User: The target is an RNA-binding S4 domain-containing protein.

Target sequence: METPDKCRIDKWLWAVRLFKTRSVAAEAVSSGKVKVDGDNVKSAYLLTVGRTVTIRKGPVTYTYLVKGLIEKRVGAPIAVTMYDDQTPEDELLKLQVKELLPTAFRPRGTGRPTKKERRDIDRYRGSE

Starting nanobody, numbered sequentially along the chain: EVQLVESGGGLVQAGGSLRLSCVASGIISSNSALAWYRQPPGNERDWVATIFLGNTAYADSVKGRFTVSRDNAKNTLYLQMNSLEPEDTATYYCWDHERDIWGQGTLVTVSS

Expert: All the structures and binding outcomes here come from computational prediction, not measurement.

User: What does H to Y at position 97 do?

Expert: The mutation is predicted to be helpful, and this variant becomes the current lead. Binder position 97, in CDR3, rests against target I78 with either side chain, though the binding pose shifts. Tyrosine's larger ring may cover that hydrophobic residue better.

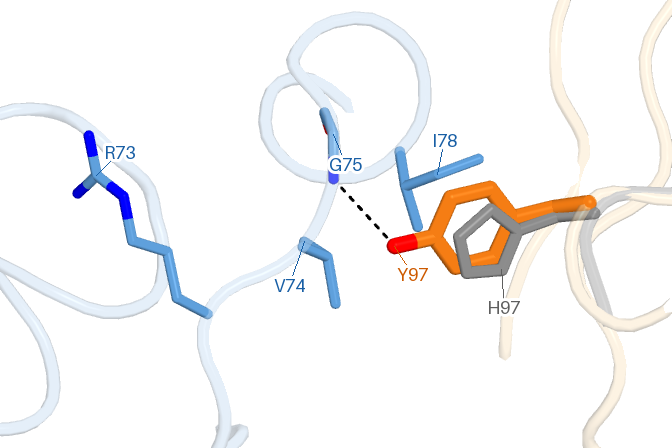
H to Y at position 97 near target V74, G75 and I78, with the old side chain gray and overlaid on the new pose, the new one orange and target residues blue. Each close-up shows one of several predicted models, with close polar atoms joined by dashes; the text counts only contacts that most of the models share.

User: What about T to V at position 50 with F to I at position 52?

Expert: Computed binding goes down sharply. In the current lead, these CDR2 residues grip a helical part of the target: T50 hydrogen bonds to the backbone of target P77, and F52 lies against target I70, I78, T81 and M82. Valine lacks the hydroxyl and isoleucine the broad ring. Either loss could matter, but the variant has no reliable pose to examine.

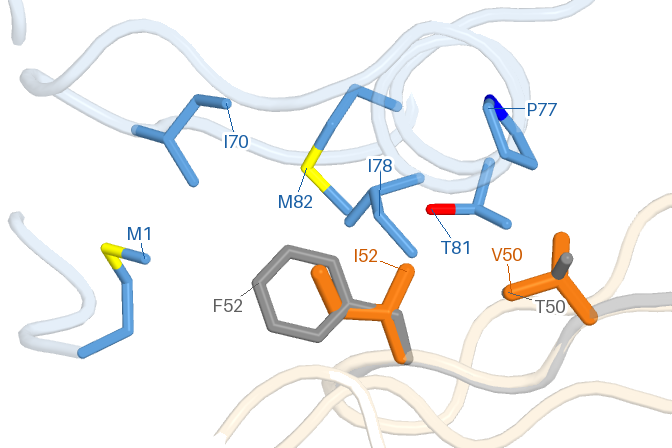
T to V at position 50 and F to I at position 52, overlaid on the lead's pose near target I70, P77, I78, T81 and M82.

User: And N to S at position 55 with Y to N at position 97?

Expert: This pair is predicted to be very harmful, and the binder cannot be placed with confidence. In the lead, CDR2 residue N55 hydrogen bonds to the backbone of target K67 and touches K67 and T81, while binder Y97 covers target I78. Both replacements are smaller and polar, so both patches may lose contact.

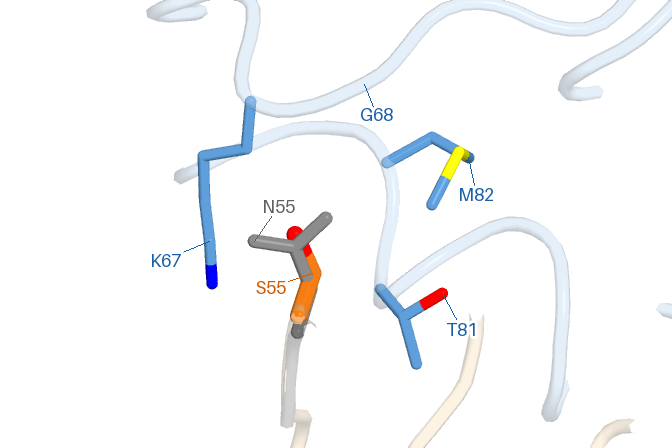
N to S at position 55, beside target K67, G68, T81 and M82.

User: How does N to T at position 31 fare with T to D at position 56?

Expert: Computed binding goes up, and the current lead takes on both mutations. Binder position 31, in CDR1, only grazes the target, at M1 before and E2 after. Binder position 56, in CDR2, keeps its backbone hydrogen bond to target K67. Aspartate's negative charge might suit that lysine, but no salt bridge appears, and the contacts do not show which mutation helps.

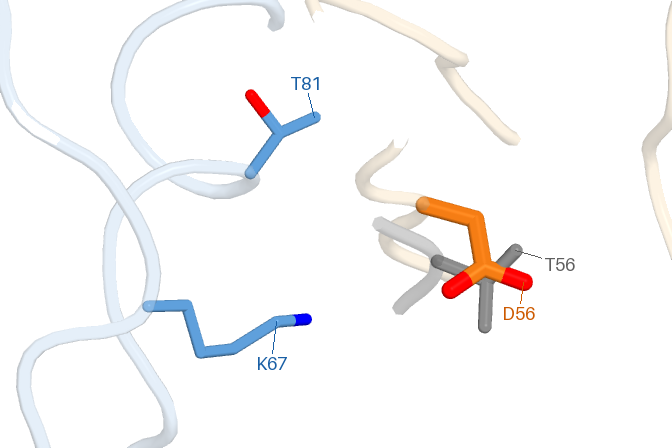
T to D at position 56, beside target K67 and T81.

User: What happens with Y to F at position 97 and D to T at position 100?

Expert: Together they are predicted to be helpful, so both are carried forward. In the previous lead, binder Y97 touches target V74 and I78 and hydrogen bonds to the backbone of G75. F97 instead lies against target P77 and I78, a nonpolar surface that plausibly suits a ring without a hydroxyl. Binder position 100, also in CDR3, has no consistent contact either way, though it may contribute indirectly.

The pose shifts at some cost: binder T50 and W95 leave target I78, and binder N55 loses its hydrogen bond to target K67.

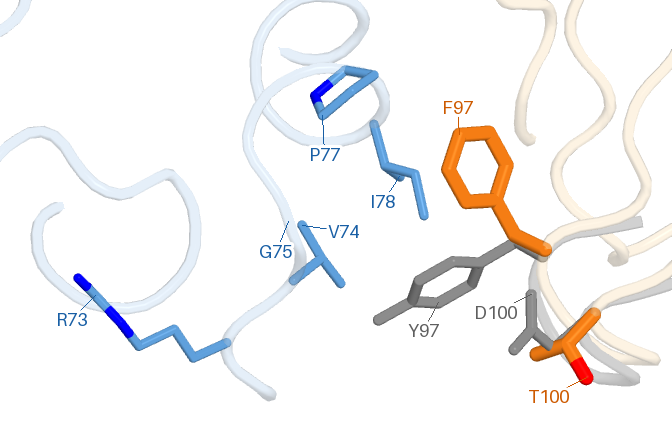
Y to F at position 97 and D to T at position 100, with target V74, G75, P77 and I78.

User: What about T to R at position 50 plus F to G at position 97?

Expert: Computed binding goes down steeply, and no dependable pose emerges. Binder T50 sits against target P77 and T81, where a long, charged arginine probably fits poorly. Glycine also removes the ring that covers target P77 and I78. Either mutation could be responsible.

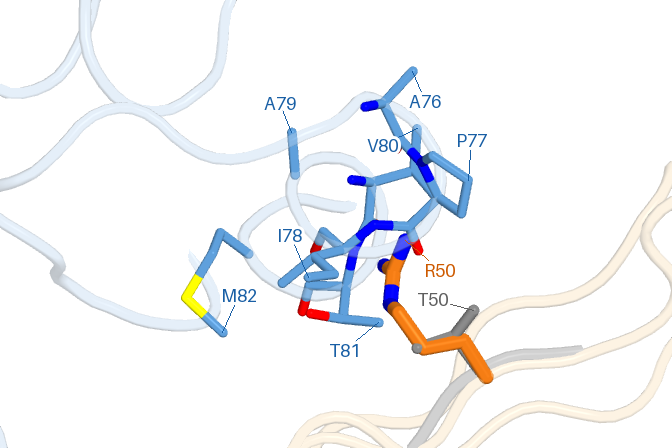
T to R at position 50, overlaid on the lead's pose near target P77, I78 and T81.

User: And D to T at position 56 with F to H at position 97?

Expert: Restoring these starting residues is predicted to be harmful. Binder T56 keeps the backbone hydrogen bond to target K67, while binder H97 touches target I78 but not P77. The pose shifts and binder N55 regains its hydrogen bond to target K67, evidently without making up the difference. The more polar ring at 97 or the lost charge at 56 may be the cause.

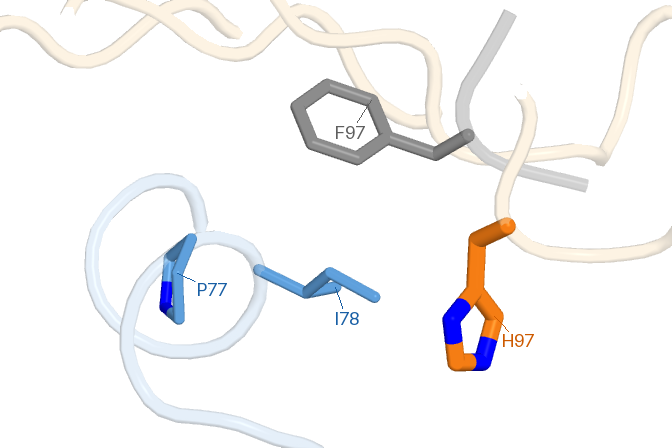
F to H at position 97, beside target P77 and I78.

User: What does F to W at position 52 do alone?

Expert: It is predicted to be very harmful. Binder F52 nestles among target I70, I78, T81 and M82, whereas the tryptophan variant has no trustworthy pose. Since both side chains are aromatic, the likely problem is that the double ring is too bulky for this spot.

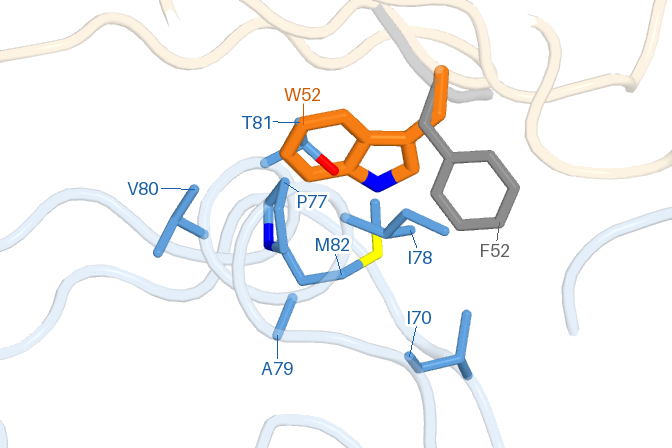
F to W at position 52, overlaid on the lead's pose among target I70, I78, T81 and M82.

User: How about L to R at position 53 with N to S at position 55?

Expert: Computed binding goes down a long way. The pose shifts, with binder R53, in CDR2, still touching target T3 as leucine does. Binder S55 keeps target T81 but no longer reaches K67. That lost contact may matter, as may the added charge at 53.

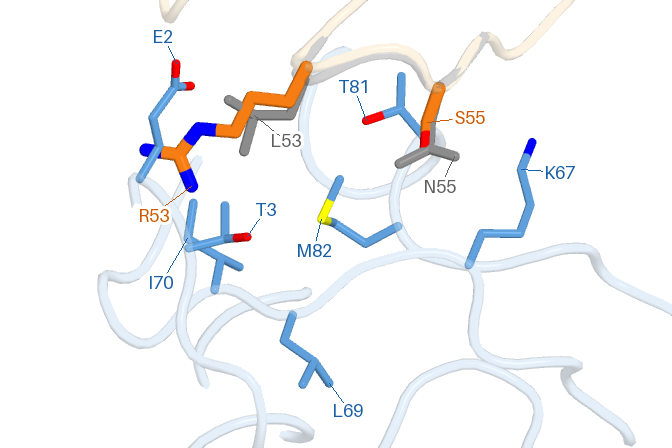
L to R at position 53 and N to S at position 55, with the old binder overlaid on the new pose near target T3, K67 and T81.

User: And T to N at position 31 with L to P at position 53?

Expert: The combination is predicted to be severely harmful, leaving the binder's placement uncertain. In the current lead, binder T31 touches target M1 and binder L53 touches target T3. Proline restricts the backbone and could distort CDR2 right beside F52, although the mutation at 31 may share the blame.

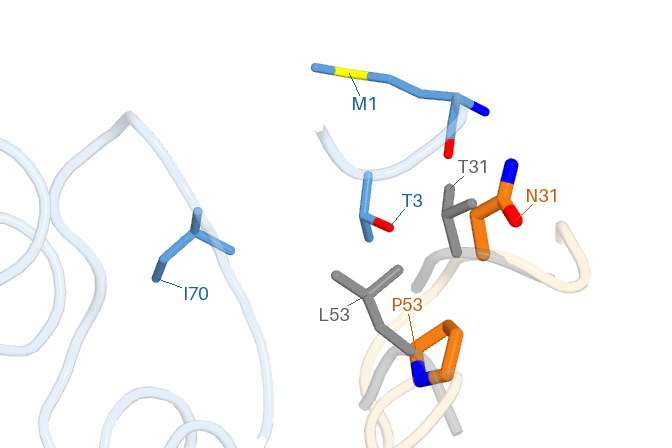
T to N at position 31 and L to P at position 53, overlaid on the lead's pose near target M1, T3 and I70.

User: What comes of F to L at position 52 with F to H at position 97?

Expert: Computed binding goes down heavily. Binder L52 keeps target M82 and picks up M1, but loses I70, I78 and T81, while binder H97 loses target P77. In the shifted pose, binder N55 hydrogen bonds to target K67 and binder D60 forms a salt bridge with target R118. These polar gains apparently cannot replace the packing of the two phenylalanines.

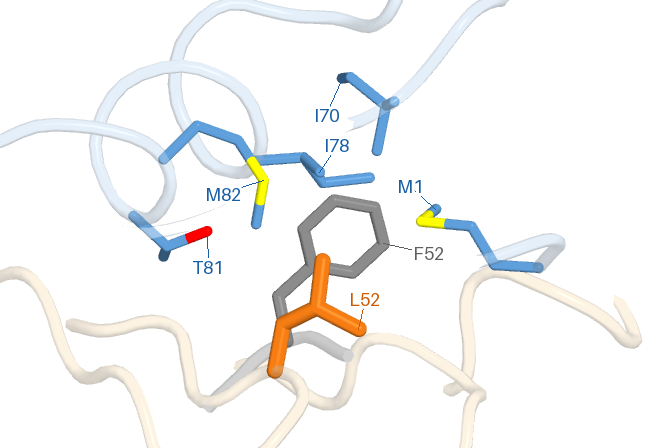
F to L at position 52, near target M1, I70, I78, T81 and M82.

User: What about N to G at position 55 with D to T at position 56?

Expert: This variant is predicted to be very harmful and yields no reliable pose. Glycine removes the side chain that meets target K67 and T81, and may loosen the loop. Threonine at binder position 56 keeps the backbone bond to target K67 in other designs, making glycine the likelier cause.

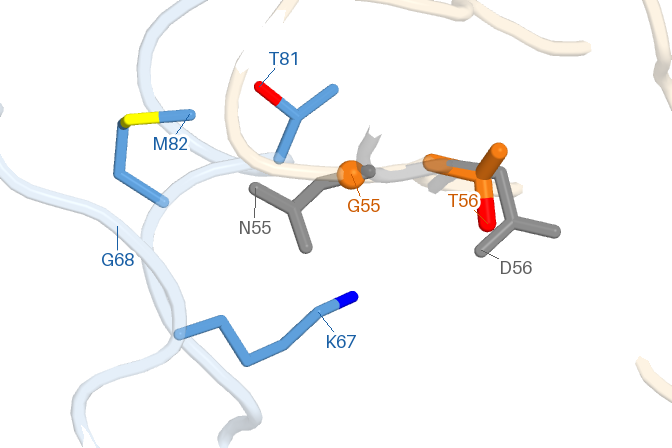
N to G at position 55 and D to T at position 56, overlaid on the lead's pose near target K67 and T81.

User: And L to K at position 53 by itself?

Expert: Computed binding goes down. Binder L53 rests on target T3, but lysine finds no lasting partner. The pose shifts, and binder N55 recovers its hydrogen bond to target K67. A flexible, charged side chain seems less suited to this position than a hydrophobic one like leucine.

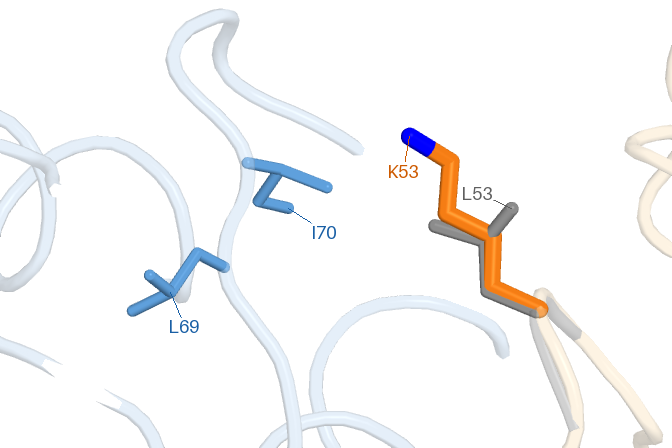
L to K at position 53, with the old binder overlaid on the new pose near target L69 and I70.

User: What does N to S at position 55 do by itself?

Expert: Even alone, it is predicted to be very harmful. Binder S55 still touches target T81 but loses K67, suggesting that asparagine's extra reach matters. This mutation could also account for much of the decline in the two earlier variants that contain it.

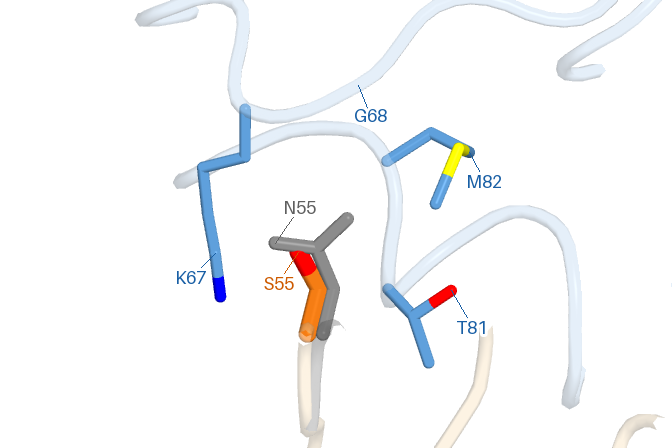
N to S at position 55, near target K67, G68, T81 and M82.

User: How does N to G at position 55 fare with D to Y at position 56?

Expert: Computed binding goes down sharply, with no convincing pose. The binder again loses the side chain spanning target K67 and T81, and swaps a small acid for a bulky ring next door. Both glycine variants fare badly, which points toward position 55 without clearing tyrosine.

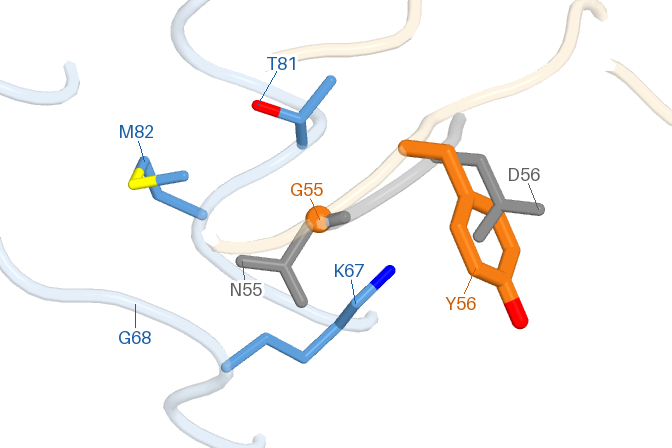
N to G at position 55 and D to Y at position 56, overlaid on the lead's pose near target K67 and T81.

User: What about D to E at position 56 with F to I at position 97?

Expert: These mutations are predicted to be strongly harmful. Binder E56 preserves both the charge and the backbone hydrogen bond to target K67. Binder I97 touches target I78 but loses P77 as the pose shifts. A branched side chain may be a poor substitute for a flat ring, though glutamate's extra length could also contribute.

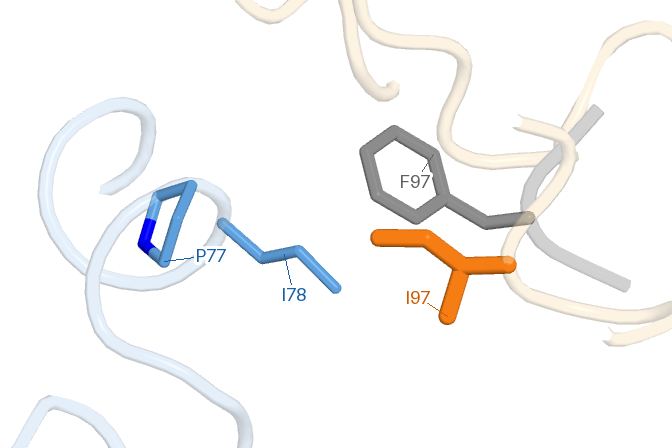
F to I at position 97, beside target P77 and I78.

User: And L to F at position 53 with F to L at position 97?

Expert: Computed binding goes down substantially. The pose shifts, and binder F53 keeps target T3 while adding M1. Binder L97 holds target I78 but loses P77. This again suggests that hydrophobicity alone is not enough at 97, although the bulkier residue at 53 may play a part.

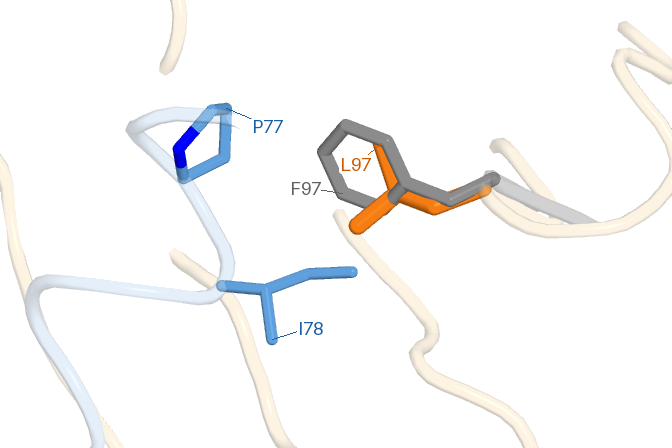
F to L at position 97, beside target P77 and I78.

User: Which design is best overall?

Expert: It is the current lead, which differs from the start by N to T at position 31, T to D at position 56, H to F at position 97 and D to T at position 100. Its computed binding is far above the starting design's, and its interface is predicted with confidence.

Final sequence: EVQLVESGGGLVQAGGSLRLSCVASGIISSTSALAWYRQPPGNERDWVATIFLGNDAYADSVKGRFTVSRDNAKNTLYLQMNSLEPEDTATYYCWDFERTIWGQGTLVTVSS

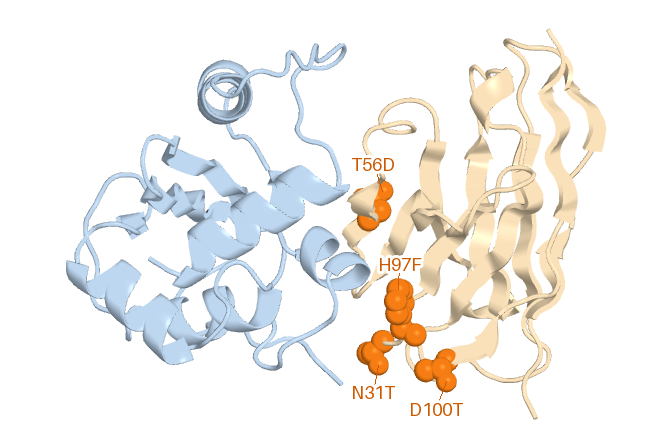
The final complex, with the target pale blue, the binder pale orange and the side chains that differ from the start as orange spheres.

User: What does this target want from a binder?

Expert: The predictions favor close, largely nonpolar packing on the target's helical residues P77, I78, V80, T81 and M82. Binder F52 covers target I70, I78, T81 and M82, and binder F97 covers target P77 and I78. A single aromatic ring appears to suit both positions. Binder A33, A57 and framework residue W47 complete this patch, though no variant tests them.

Around that core, the predictions favor a small hydroxyl-bearing T50 to hydrogen bond with the backbone of target P77, and N55 to reach both target K67 and T81. Binder position 56 bonds to target K67 through its backbone, with aspartate in the best design. At the edge, binder L53 and T31 meet target T3 and M1.

The clearest things to avoid in the binder are tryptophan at 52, lysine at 53 and serine at 55, each predicted to be harmful alone. Replacing either phenylalanine with a nonaromatic residue, changing T50, or placing proline at 53 or glycine at 55 also looks unfavorable, though that evidence comes only from paired mutations.